Designing a minibinder against a bacteriophage protein

A tyrosine in a loop, offering both an aromatic ring and a hydroxyl, is the most distinctive residue of this site on our target, a bacteriophage protein. Every structure and outcome here is a computed prediction, untested by experiment.

Target sequence: MIPASEARELAGPTIRERVEALEPLIRAAAEKKQRQIILHDWWANVGYEGGAAWKEAEKILKEFGYTLEFFYEERQFVDMYAIVRW

Starting binder, 87 residues: QSRRERLLRRLEELLIELREIIEAIREYGGSPEMIRAAERAYSIFRQMLINAKEYGESVEILEEIRRNWERYLRRYRERLEEIIRQQ

That tyrosine, target Tyr48, meets binder helices 2 and 3. Each variant is made from and compared with the template, the best design so far. Mutations always refer to the binder and carry forward only when a variant becomes the template.

1. With p.Glu54Arg and p.Ile61Tyr, the binder is predicted to far outperform the template. On helix 2, Glu54 has no stable partner, whereas Arg54 hydrogen-bonds to the backbone of target Glu9 and rests on Gly12, despite the target's positive Arg18 nearby. On helix 3, Ile61 only grazes target Ala53, whereas Tyr61 lies against target Tyr48 and Gly51 and bonds to the Tyr48 backbone. Longer reach plausibly helps, but the binder also shifts, and neither mutation is isolated. This becomes the template.

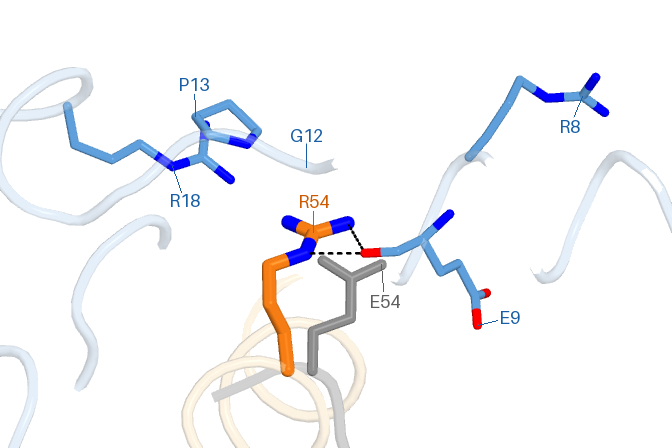
Mutation p.Glu54Arg (old side chain gray, new orange) near target Glu9, Gly12 and Arg18 (blue), with the old binder laid onto the new pose. Here and below, any dashes link polar atoms that lie close in one sampled model; the text counts only contacts that most of the models share.

2. Taken together, p.Arg54Ile and p.Asn68Val appear to disfavor predicted binding. Ile54 gives up target Glu9 and Gly12, and Val68 on helix 3 only brushes target Tyr48, where asparagine sits closely. Both branched replacements probably reach their partners poorly.

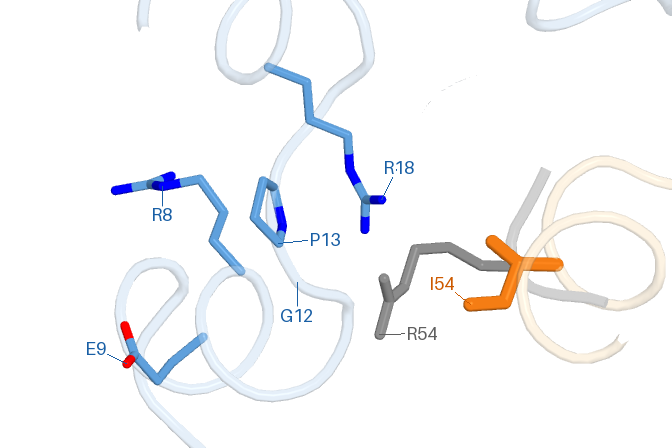
Mutation p.Arg54Ile near target Glu9, Gly12 and Arg18.

3. The predicted binding verdict on p.Arg54Ser with p.Glu57Val: much worsened. No reliable placement emerges. The template's loop residue Glu57 hydrogen-bonds to the backbone of target Ala52 and Ala53, which a valine side chain cannot do, so losing this along with the arginine may remove two anchors.

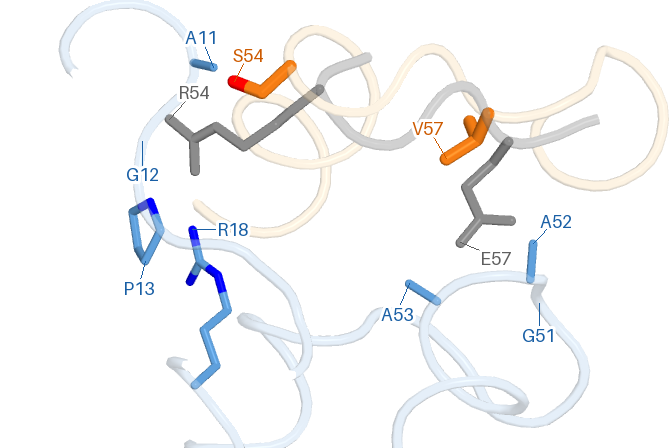
Mutations p.Arg54Ser and p.Glu57Val with target Gly12, Arg18, Ala52 and Ala53.

4. As far as predicted binding goes, p.Met48Arg with p.Arg54Glu is highly detrimental. The binder's position becomes uncertain. Its Met48, on helix 2, normally covers target Trp43, Ala44 and Tyr48, a hydrophobic patch likely to resist a charge. Reversing the charge at 54 may also contribute.

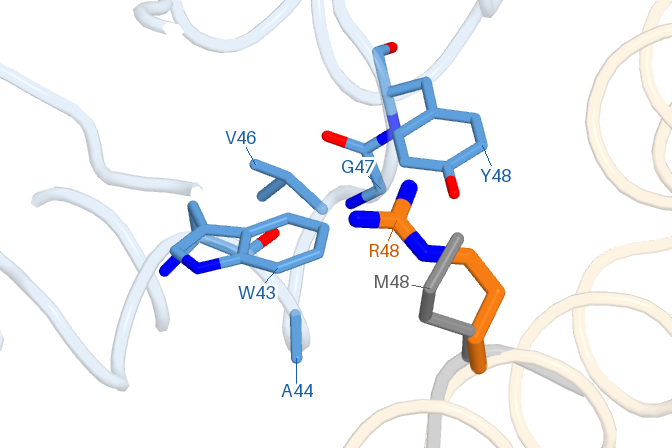
Mutation p.Met48Arg, laid onto the template pose, with target Trp43, Ala44 and Tyr48.

5. With p.Glu33Met and p.Tyr72Phe, the binder is predicted to perform like the template. Position 33 on helix 2 only skims target Phe77 either way. On helix 3, Phe72 keeps the contact with target Val78, suggesting that this hydrophobic partner needs no hydroxyl.

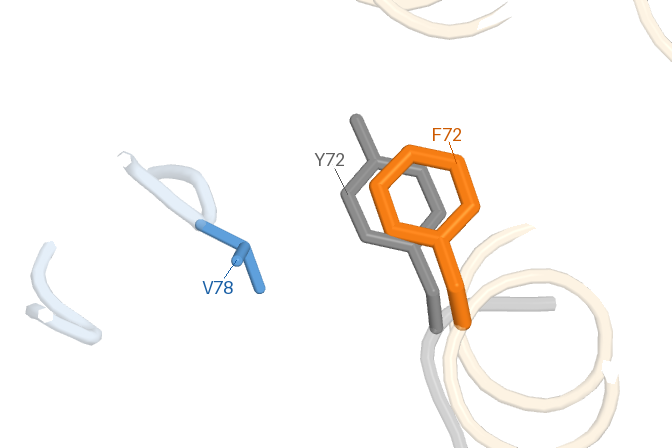
Mutation p.Tyr72Phe beside target Val78.

6. As a pair, p.Tyr55Phe and p.Tyr61Arg appear to strongly disfavor modelled binding. No dependable complex is found. Phe55 on helix 2 lacks the hydroxyl that probably supplies the hydrogen bonds to target Arg18 and the Pro13 backbone, while Arg61 removes the ring lying on target Tyr48. Either loss could matter.

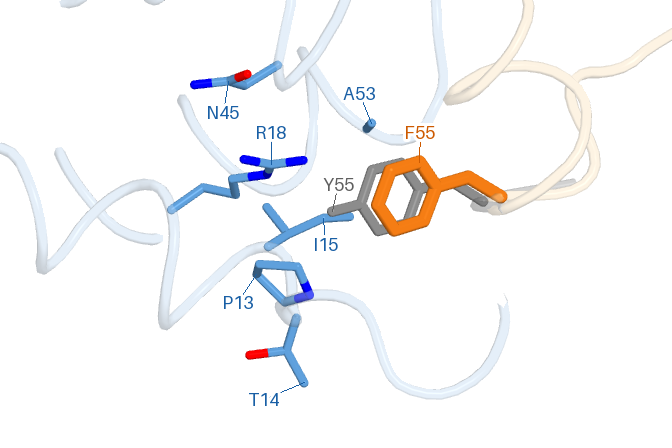
Mutation p.Tyr55Phe, laid onto the template pose, with target Pro13, Ile15 and Arg18.

7. The computed binding verdict on p.Met48Tyr with p.Asn68Leu: worsened. The new tyrosine touches target Gly47 and Tyr48 but leaves Trp43 and Ala44, perhaps being too bulky for methionine's place. Binder Leu68 still meets target Tyr48, though without a polar amide.

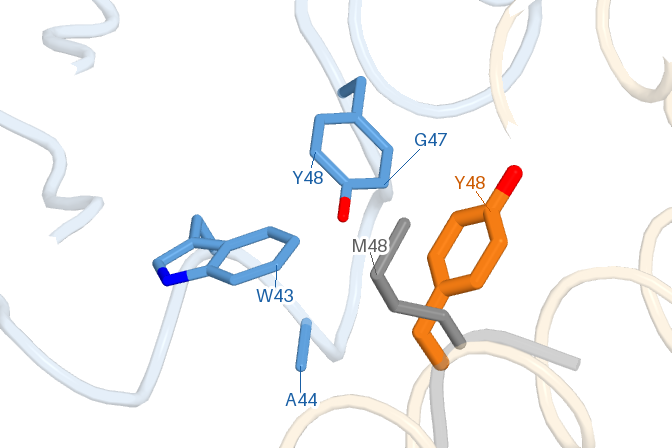
Mutation p.Met48Tyr with target Trp43, Ala44, Gly47 and Tyr48.

8. For predicted binding, p.Tyr61Phe with p.Ile65Glu is highly detrimental. The binder cannot be placed reliably. Both original helix 3 residues lean on target Tyr48, so likely costs are a lost hydrogen bond at 61 and a charge against the ring at 65.

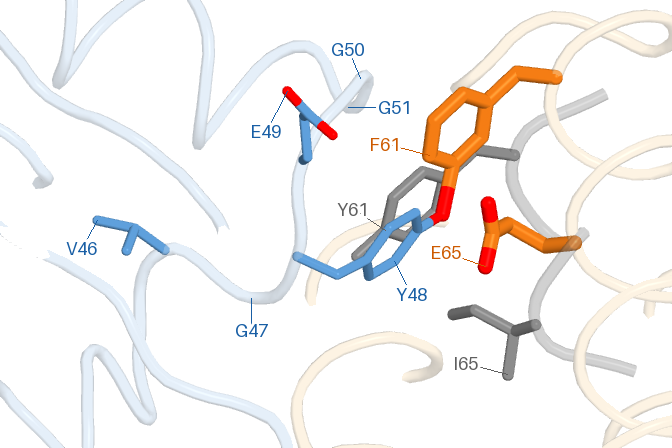
Mutations p.Tyr61Phe and p.Ile65Glu with target Tyr48 and Gly51.

9. With p.Ile44Ala and p.Phe45Trp, the binder is expected to underperform the template. On helix 2, Ala44 still touches target Trp43, and Trp45, like phenylalanine, hardly reaches target Met80. Alanine presumably buries less surface, and binder Tyr76 also loses contact with target Phe77.

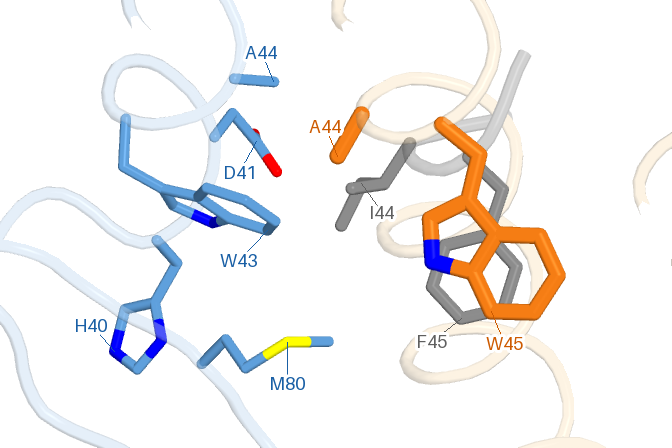
Mutations p.Ile44Ala and p.Phe45Trp with target Trp43 and Met80.

10. Together, p.Met48Ile and p.Tyr61Trp appear to strongly disfavor predicted binding. Both original residues contact target Tyr48. Isoleucine stays hydrophobic, while tryptophan adds bulk and drops the hydroxyl, which may disturb the fit. Without a trustworthy pose, the cause stays open.

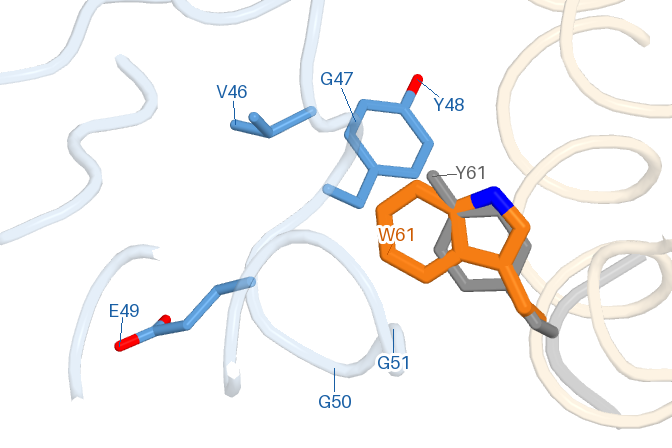
Mutation p.Tyr61Trp, laid onto the template pose, with target Tyr48 and Gly51.

11. The modelled binding verdict on p.Arg40Lys with p.Tyr55Ile: much worsened. Lys40 on helix 2 keeps the salt bridge to target Asp41 but not the bond to the His40 backbone. Ile55 retains only target Ala53, losing Ile15 and the hydrogen bonds to Pro13 and Arg18, plausibly the larger cost.

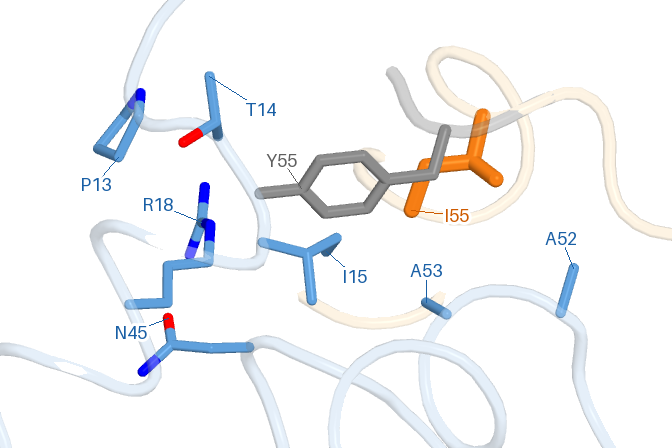
Mutation p.Tyr55Ile with target Pro13, Ile15, Arg18 and Ala53.

12. As far as computed binding goes, p.Met34Trp with p.Tyr76Met is highly detrimental. Both original residues touch target Phe77, from helices 2 and 3 respectively. Trp34 still does, but Met76 finds no lasting partner. Contacts also vanish further along helix 2, suggesting that the new bulk or the lost ring unsettles the fit.

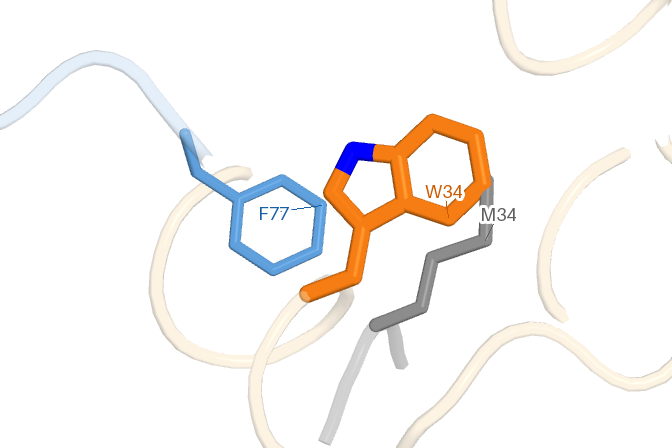
Mutation p.Met34Trp beside target Phe77.

13. With p.Arg54Glu and p.Asn68Gln, the binder is predicted to fall far below the template. Glu54 trades target Glu9 and Gly12 for a salt bridge to Arg18, and Gln68 stays on target Tyr48. Binder Tyr55 loses its bond to target Pro13. Pairing opposite charges apparently fails to repay the lost backbone bonds.

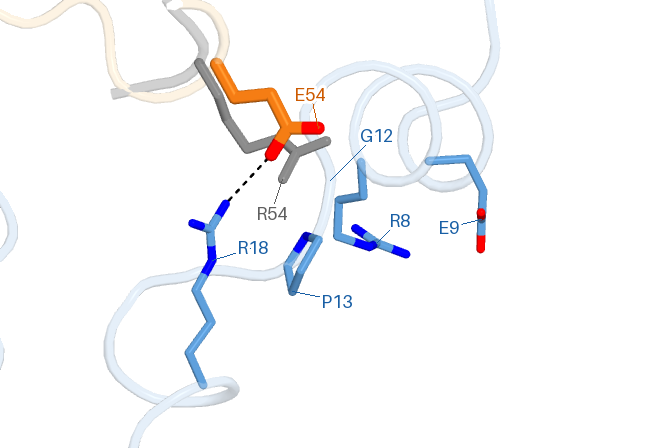
Mutation p.Arg54Glu near target Glu9, Pro13 and Arg18.

14. Taken together, p.Ala37Gln and p.Arg40Pro appear neutral for predicted binding. Gln37 on helix 2 loosens alanine's contact with target Phe77, and Pro40 abandons target His40 and Asp41. Proline usually strains a helix too, so the contacts explain this poorly, although binder Tyr72 gains target Met80.

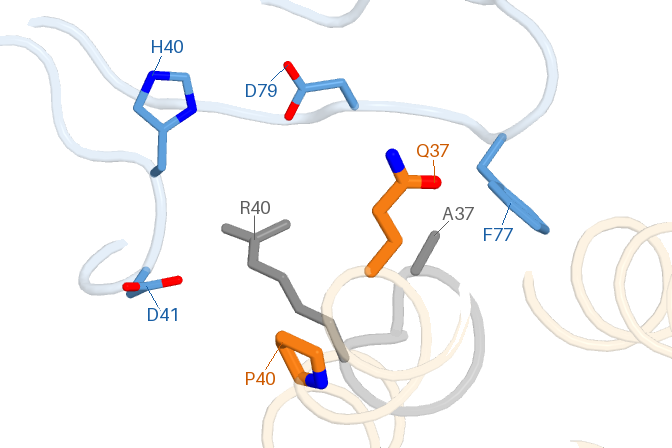
Mutations p.Arg40Pro and p.Ala37Gln with target His40, Asp41 and Phe77.

15. The predicted binding verdict on p.Arg71Leu with p.Tyr76Phe: much worsened. No convincing arrangement results. Leucine on helix 3 cannot replace arginine's hydrogen bond to target Tyr72, but phenylalanine could in principle still meet target Phe77, so the size of the drop is unexplained.

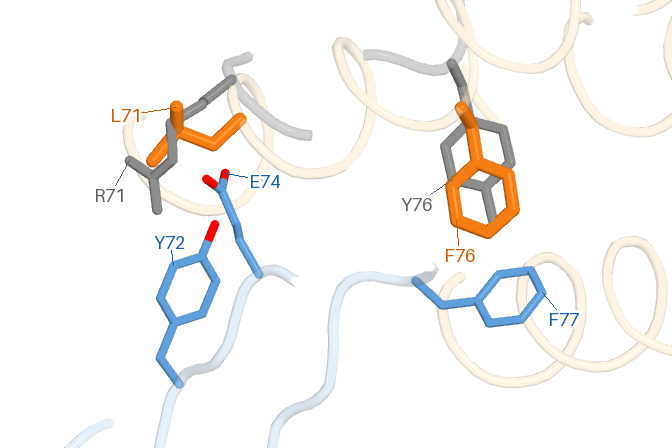
Mutations p.Arg71Leu and p.Tyr76Phe with target Tyr72, Glu74 and Phe77.

16. For modelled binding, p.Tyr55Asp with p.Arg71Leu is detrimental. Asp55 forms a salt bridge with target Arg18 but leaves Pro13, Ile15 and Ala53, while Leu71 loses target Tyr72. The charge pair may only partly replace what the tyrosine provides.

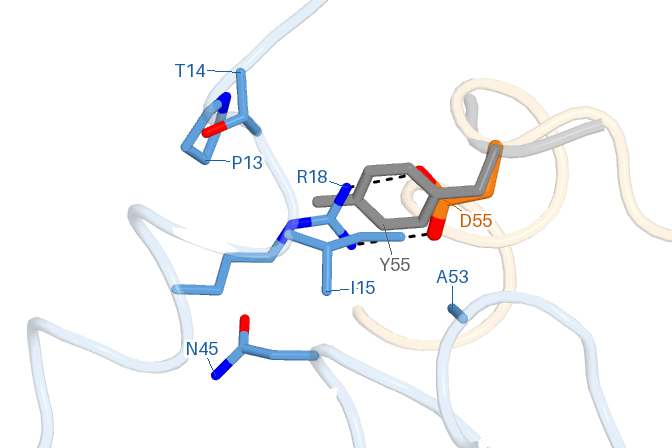
Mutation p.Tyr55Asp with target Pro13, Ile15 and Arg18.

17. With p.Met34Leu and p.Met48Val, the binder is predicted to far outperform the template. The partners are unchanged: target Phe77 for Leu34, and target Trp43, Ala44 and Tyr48 for Val48. Elsewhere, binder Trp69 gains a hydrogen bond to target Tyr48, Arg54 reaches target Pro13, and Arg71 releases target Tyr72. Compact, less flexible side chains may seat the helices better, though neither mutation can take sole credit. Both are kept.

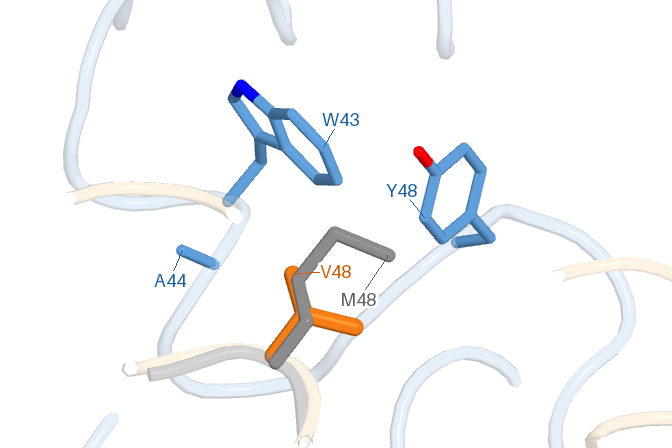
Mutation p.Met48Val with target Trp43, Ala44 and Tyr48.

Variant 17 is the best overall, with far better predicted binding than the start. It carries p.Met34Leu, p.Met48Val, p.Glu54Arg and p.Ile61Tyr.

Final sequence: QSRRERLLRRLEELLIELREIIEAIREYGGSPELIRAAERAYSIFRQVLINAKRYGESVEYLEEIRRNWERYLRRYRERLEEIIRQQ

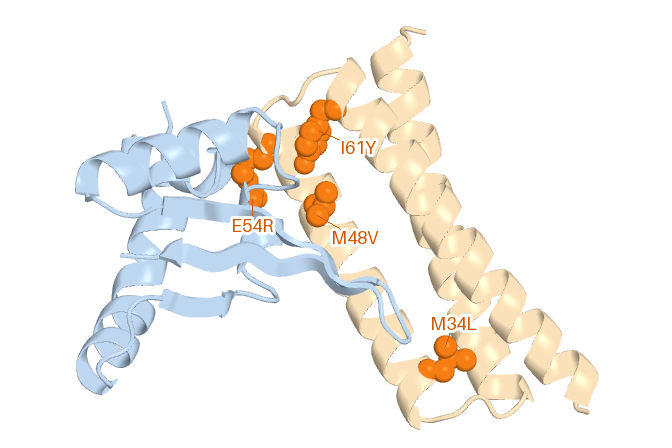
The final complex, with the target pale blue, the binder pale orange and side chains that differ from the start as orange spheres.

The predictions favor a binder that surrounds target Tyr48 with Val48, Tyr61, Ile65, Asn68 and Trp69, combining hydrophobic contact with hydrogen bonds. They also favor side chains able to bond to the target backbone, notably binder Arg54, Tyr55, Glu57 and Tyr61. Modest aliphatic residues suit the other aromatic patches: Leu34 against target Phe77, and Ile44 and Val48 against target Trp43. Binder positions 33, 37, 40 and 72 tolerate the changes tried.

Because mutations come in pairs, single-position rules remain inferences. With that caution, the predictions argue against large rings at binder positions 34 and 48, charges at 48 and 65, replacing the tyrosines at 55, 61 and 76, and trading backbone hydrogen bonds for a salt bridge to target Arg18.